# Fitting a minibinder to a Fic/DOC family protein

A tyrosine, offering both an aromatic ring and a hydrogen-bonding hydroxyl, marks this site on the target, a Fic/DOC family protein from Lachnospiraceae. Helices and loops surround it with hydrophobic and charged side chains.

Target sequence: MDIDFLKDIHNLIARFDVDYRYLGKIREDEVMISGTSWRPEIPSNEDIDKLCEMLKIDTSKNITDQAINIGLYIMRMQPFKDGNKRVGSYAMNKILIEHGKGIFNVPVELDGKFKQKLVEYYESDDNSDLKMFVAEHCIDGTHRIKE

Starting 94-residue minibinder: MSIFDKLAEEVRKFGGEVDDDDAEALLDIVEEARKRYNRDDDESDYDVLFQVLLRMAAYVRGKGHHELLYRIIQSVVDEYFDDDFKKIILRFFR

This is the structural model for those sequences.
């Protein structure tokens, strides 16, 4: 998993949300987020470097925690013009599946709560509550499977 | 023929290589995805495909069917999508 693969994912999955000129490209424009007055800064080289370093998974540490941190960082930093929640979700899932840790999915009945906690993370830059929520309610397939 | 029809066809075609219960579970995943996405015609075929394949991959994790799933994915993307999409999807699930 690297930044170029994230750009490729965005190019394919955001075609209905994003003008073709911005597909797969790190944004250079401001964006607005529904439900909050908070605005992400335009991504700096330092922001992109931080993401690139996070994508180098350290298998000696908790992989699920790293996957969640990466997905949530993408959602807040918003490297693309739109579709950043979906790109963040796919990045998380690529890492989880690659390491046999399960799958990230927000249950339909918890979607409102997830969005509320995501806005709280946007405004505070503190992912602790949202990360706990994701780990407890949004990771499927961590149970042992009977034959 | 819809992408869900193609997925189901491919699961049935390779069903002799897996336990009958596993083949039925994969078919159930395809059918649940079909029901959900038939209610929202605005979703892109790429998003629909990714989401159903993620569910199938989660099911086959640890069961030794990852090669079979990869072959199913390859057959579906070869028929429905251009080379750029095929490259990315196949890399995602390899």
């Amino acid at each position: 998993m690297d930044i170029d693969f994230l750009k490729d994912i965005h190019n394919l999955i955001a075609r209905f949300d994003v003008d073709y000129r911005y597909l797969g490209k790190i944004r250079e424009d401001e964006v607005m987020i529904s439900g909050t007055s908070w605005r992400p800064e335009i991504p700096s080289n330092e922001d992109i470097d931080k993401l690139c370093e996070m994508l180098k998974i350290d298998t000696s540490k908790n992989i699920t925690d790293q996957a969640i941190n990466i997905g949530l960082y993408i959602m807040r930093m918003q490297p693309f013009k739109d579709g950043n929640k979906r790109v963040g979700s796919y990045a998380m899932n690529k890492i989880l599946i690659e390491h046999g840790k399960g799958i990230f999915n927000v249950p339909v009945e918890l979607d409102g709560k997830f969005k509320q906690k995501l806005v709280e993370y946007y405004e505070s830059d503190d992912n602790s509550d949202l990360k706990m929520f994701v780990a407890e309610h949004c990771i499927d397939g961590t149970h042992r499977i009977k034959e | 023929m819809s992408i869900f029809d193609k997925l189901a066809e491919e699961v049935r075609k390779f069903g002799g290589e897996v336990d009958d219960d596993d083949a039925e579970a994969l078919l159930d995943i395809v059918e649940e995805a079909r029901k959900r996405y038939n209610r929202d015609d605005d979703e892109s075929d790429y998003d629909v495909l990714f989401q159903v394949l993620l569910r199938m991959a989660a099911y086959v994790r640890g069961k030794g069917h990852h090669e079979l799933l990869y072959r199913i994915i390859q057959s579906v993307v070869d028929e429905y999508f251009d080379d750029d999409f095929k490259k990315i999807i196949l890399r995602f699930f390899r």

At the start, binder D47, F50 and L54 on helix 4 and F92 on helix 6 all met that tyrosine, target Y90. Helix 6 also lay against target F5, I9 and L12. All structures here were predicted, and every change in binding was computed from them rather than measured. Each candidate was built from and compared with the template, the best design so far.

## 1. S44D

Predicted affinity was essentially unchanged by S44D, so the template stayed. On binder helix 3, aspartate kept serine's contact with target F16 and added a salt bridge to target R86. Binder D47 also settled against that arginine, while binder L54 lost target I103, which may have offset the gains.

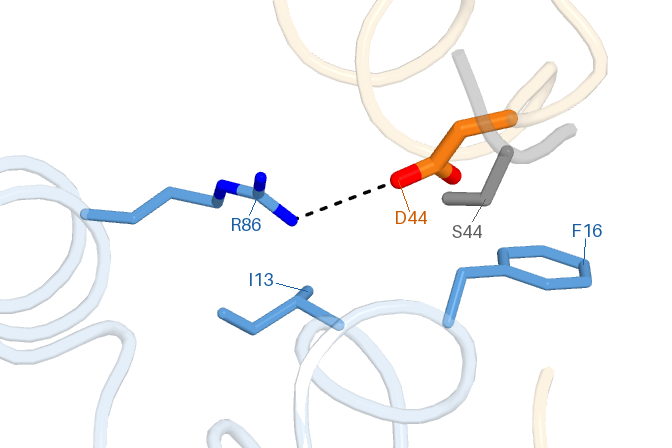
S44D, with the old side chain in gray, the new one in orange, and target I13, F16 and R86 in blue. Only one of the repeated predictions is pictured each time, with dashes for its possible hydrogen bonds; only those that persist from model to model count as bonds in the text.

## 2. F92Y

The F92Y candidate was a better predicted binder and became the template. The helix 6 ring still sat among target F5, I9, Y90 and K94, but now its side chain also hydrogen-bonded to the backbone of the last two. The hydroxyl probably helped by adding polar anchoring without sacrificing packing. Elsewhere, binder D28 gained a salt bridge to target K146.

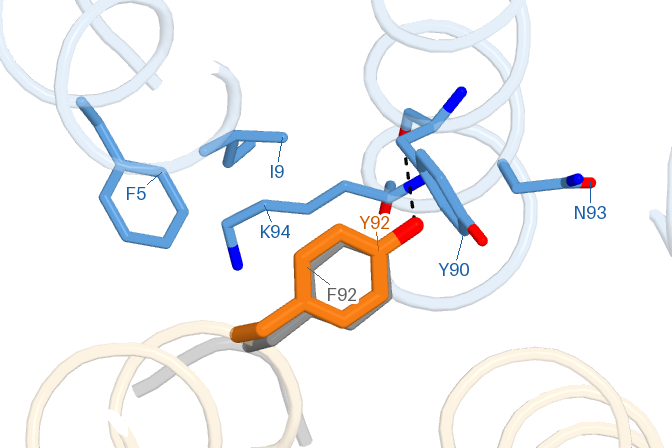
F92Y among target F5, I9, Y90 and K94.

## 3. G62Q

G62Q scored about level with the template and was not kept. Glycine on binder helix 4 had no lasting contact, whereas glutamine touched and hydrogen-bonded to target T142. Meanwhile, binder D28 and A58 parted from target K146 and I103, respectively.

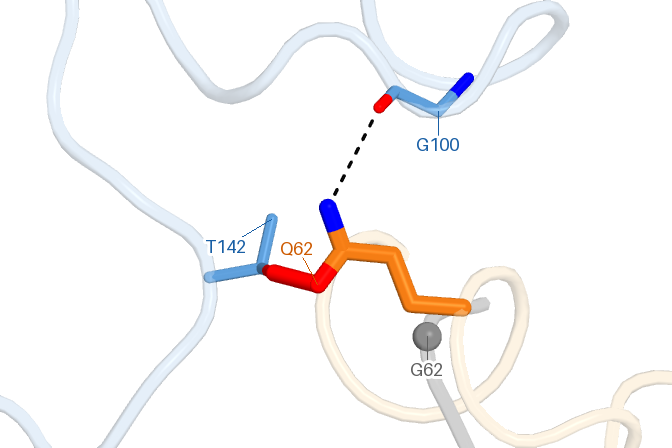
G62Q beside target G100 and T142.

## 4. Y46P+L54M+H66R

Predicted affinity increased with Y46P+L54M+H66R, and all three mutations were carried forward. On binder helix 4, proline retained tyrosine's contact with target L12, and the flexible M54 reached target I97 as well as Y90 and N93. Neither histidine nor arginine at position 66, on helix 5, engaged the target steadily. Methionine's wider packing is a plausible cause, but it was not tested alone.

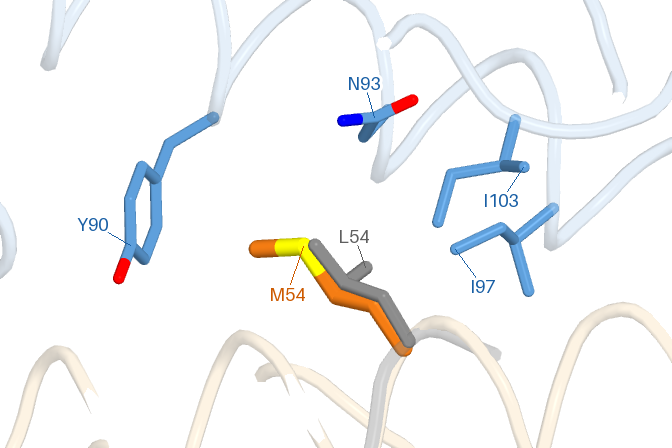
L54M with target Y90, N93 and I97.

## 5. F50K

F50K scored far below the template and was discarded. Phenylalanine on binder helix 4 had nestled against target L12, I13 and Y90. With lysine, the binder could not be placed reliably, so its contacts are unknown. Burying a charge in this hydrophobic patch was probably costly.

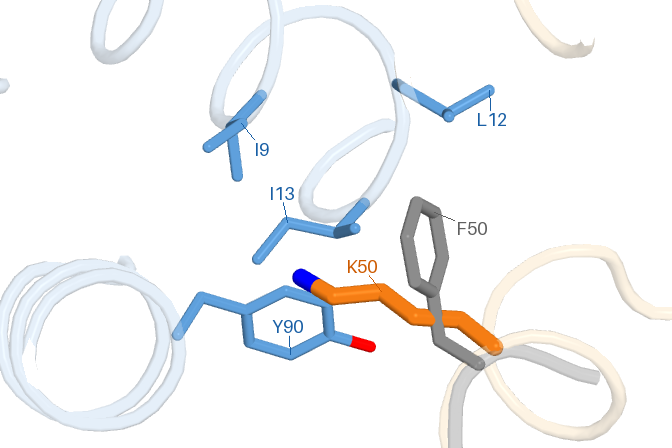
F50K laid onto the template's pose, near target L12, I13 and Y90.

## 6. A57L+R61H

A57L+R61H gave a poorer predicted binder, and neither mutation was kept. On binder helix 4, leucine pressed against target I97, which alanine had only grazed. Binder R61 had touched target E98 and hydrogen-bonded to its backbone, and histidine made the equivalent contacts with target G100 instead. These contacts do not clearly explain the decline.

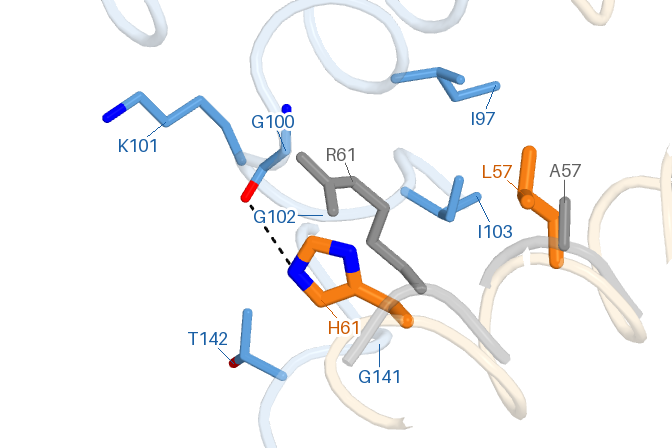
R61H and A57L near target I97 and G100, with the old binder laid onto the new pose.

## 7. F50Y

With F50Y, predicted affinity decreased sharply, and the template stood. Tyrosine kept target Y90 and hydrogen-bonded to target N93, but lost phenylalanine's contacts with target L12 and I13. Binder M54 also left target Y90. The hydroxyl may have drawn the ring off its hydrophobic seat, a cost that new salt bridges elsewhere did not repay. The substitution favored at binder position 92 thus did not transfer to this one.

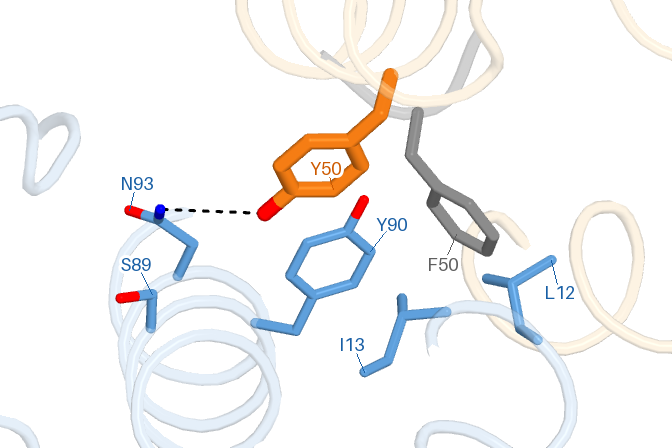
F50Y with target L12, I13, Y90 and N93.

## 8. D45L+R55E+R91I

Predicted affinity was far lower for D45L+R55E+R91I, which was dropped. Binder loop residue 45 lost target F16, and residue 55 on helix 4 all but withdrew from target I103. On helix 6, isoleucine still met target F5 but could not replace arginine's salt bridge to target D2. Removing two arginines may have weakened charge complementarity, though no mutation can be singled out.

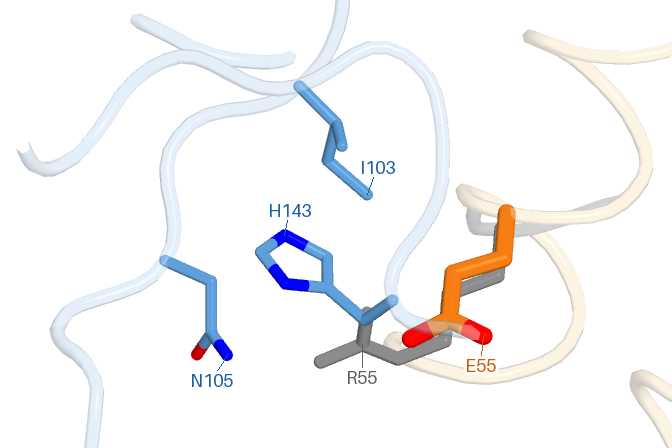
R55E near target I103, N105 and H143.

## 9. I88V

I88V scored above the template and replaced it. Isoleucine on binder helix 6 had contacted target F5, D8 and L12, and valine kept these while adding target I9. Being one carbon smaller, it may have let the helices sit more snugly together.

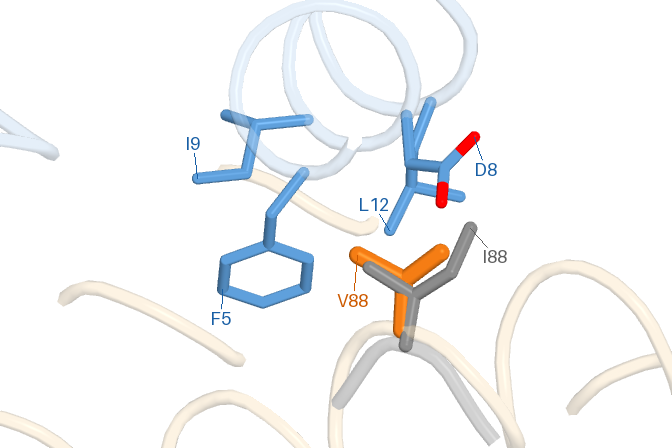
I88V against target F5, D8, I9 and L12.

## 10. D47I+R61V

D47I+R61V produced a far better predicted binder, which became the template. On binder helix 4, residue 47 traded a salt bridge to target R86 and a hydrogen bond to target Y90 for hydrophobic contact with target I13. At position 61, valine stayed against target G100 but gave up arginine's hydrogen bonds to the backbone of target I97 and E98.

The binder shifted, losing some contact with target L12 and F16, and its previously idle R66 now bonded to the target E98 backbone. The new seating may have mattered more than the lost polar bonds, but the two mutations' shares cannot be separated.

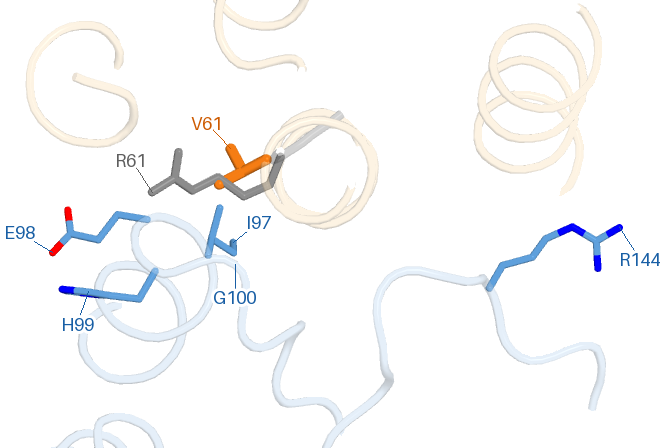
R61V beside target I97, E98 and G100.

## 11. F50M

Predicted affinity decreased with F50M, so phenylalanine remained. In the shifted pose its ring rested only on target Y90, whereas methionine reached both Y90 and L12. The added contact does not explain the decline; perhaps a rigid, nonpolar ring fitted here better than a flexible chain.

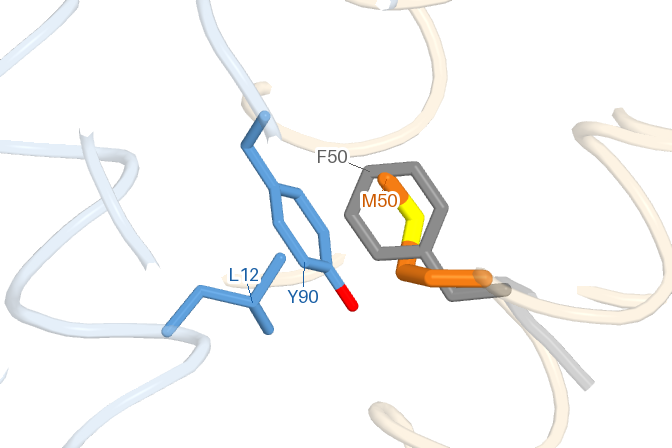
F50M with target L12 and Y90.

## 12. G62Q

On the newer template, G62Q made no appreciable difference to predicted affinity and was left out. Glycine had just brushed target G100 and T142, and glutamine again hydrogen-bonded to T142. Such a bond may do little more than replace one with water.

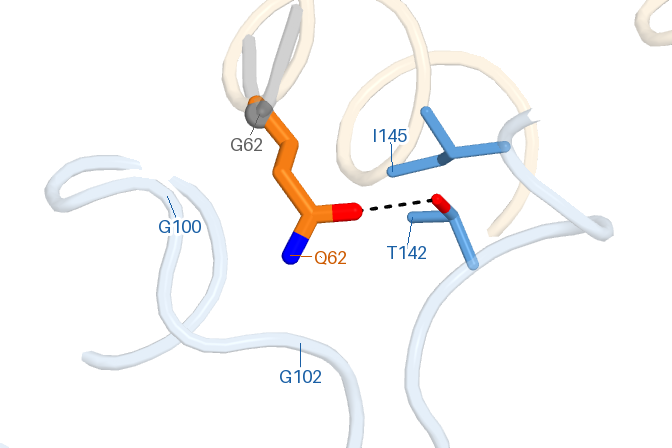
G62Q near target G100, G102 and T142.

## 13. Q51A+A57L+R91K

The Q51A+A57L+R91K candidate was a much poorer predicted binder and was set aside. On binder helix 4, alanine removed the hydrogen bond from Q51 to target Y90, while L57 again made fuller contact with target I97. Binder K91 kept target F5 but, despite its charge, lost the salt bridge to target D2. The pose also moved, separating binder R66 from the target E98 backbone. Any of these changes could have contributed.

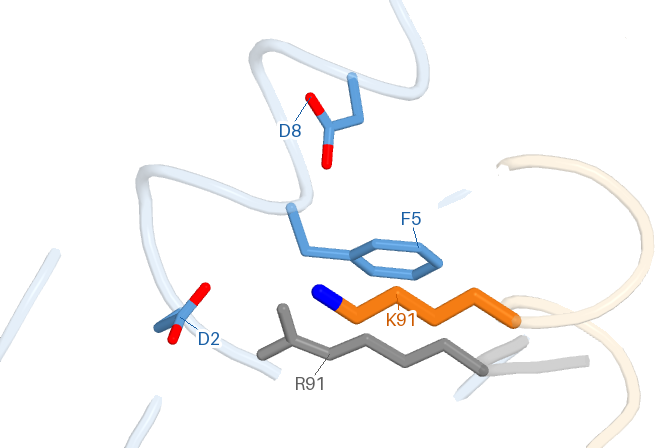
R91K beside target D2, F5 and D8.

## 14. R66F

R66F lowered predicted affinity greatly, and arginine was retained. From binder helix 5, it had hydrogen-bonded to the target E98 backbone. Phenylalanine's side chain cannot donate such a bond and found no stable partner. Extra packing by binder F50 and F85 did not compensate, suggesting that R66 had become an important anchor.

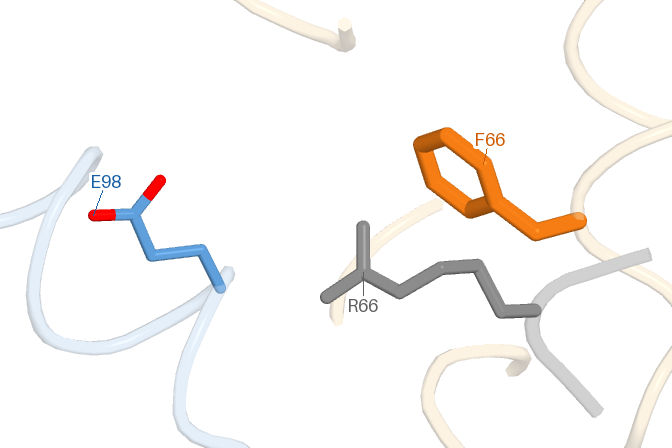
R66F and target E98.

## 15. F85E

F85E scored below the template and was not adopted. On binder helix 6, glutamate still touched target L12 and formed a salt bridge with target R15, but binder D84 lost its own bridge to that arginine. The candidate apparently surrendered a hydrophobic ring merely to swap one ion pair for another.

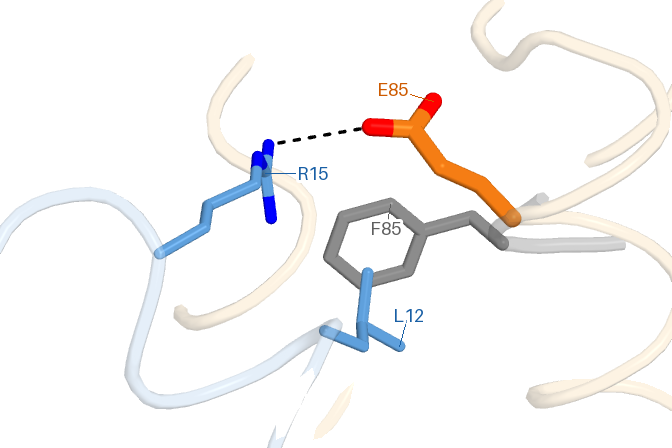
F85E with target L12 and R15.

## 16. R55Q+V61H+D84T

Predicted affinity was lower with R55Q+V61H+D84T, leaving the template in place. On binder helix 4, glutamine touched target I103 instead of forming arginine's salt bridge to target D140, and histidine added target H99 to valine's contact with G100. On helix 6, threonine gave up the bridge to target R15. The lost charge pairs are a likely cause, although no mutation was isolated.

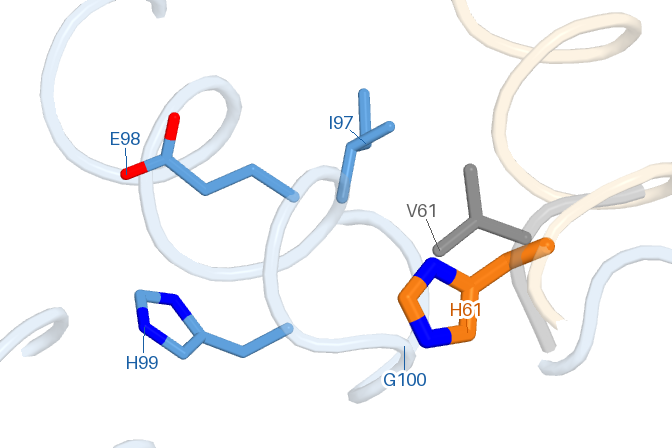
V61H near target H99 and G100.

## The best design

Candidate 10 was the best overall and a far better predicted binder than the start, with a confidently modelled interface. It carried Y46P+D47I+L54M+R61V+H66R+I88V+F92Y.

Final sequence: MSIFDKLAEEVRKFGGEVDDDDAEALLDIVEEARKRYNRDDDESDPIVLFQVLMRMAAYVVGKGHRELLYRIIQSVVDEYFDDDFKKVILRYFR

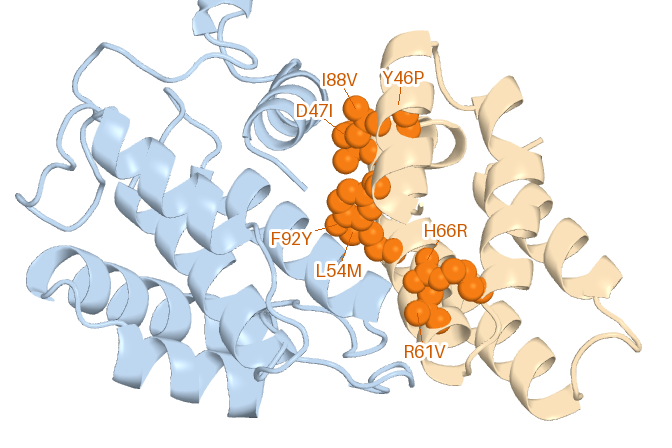
The final complex, with the target in pale blue, the binder in pale orange and side chains that differ from the start as orange spheres.

## What this target wants

The predictions favor a largely nonpolar core around target Y90. Binder position 50 did best as phenylalanine and position 92 as tyrosine, whose hydroxyl reached the target backbone. A compact V88 and an aromatic F85 suited the surface around target L12. Nonpolar I47, M54 and V61 completed the binder's core, though each was favored only alongside other mutations.

Among polar contacts, the predictions most clearly favor binder R66 bonding to the target E98 backbone. Combined mutations give weaker support for keeping binder Q51, R55, D84 and R91, paired respectively with target Y90, D140, R15 and D2.

They argue against lysine, tyrosine or methionine at binder position 50, phenylalanine at 66 and glutamate at 85. Extra polar contacts from positions 44 and 62 brought no predicted gain, so a new bond is best weighed against whatever it displaces.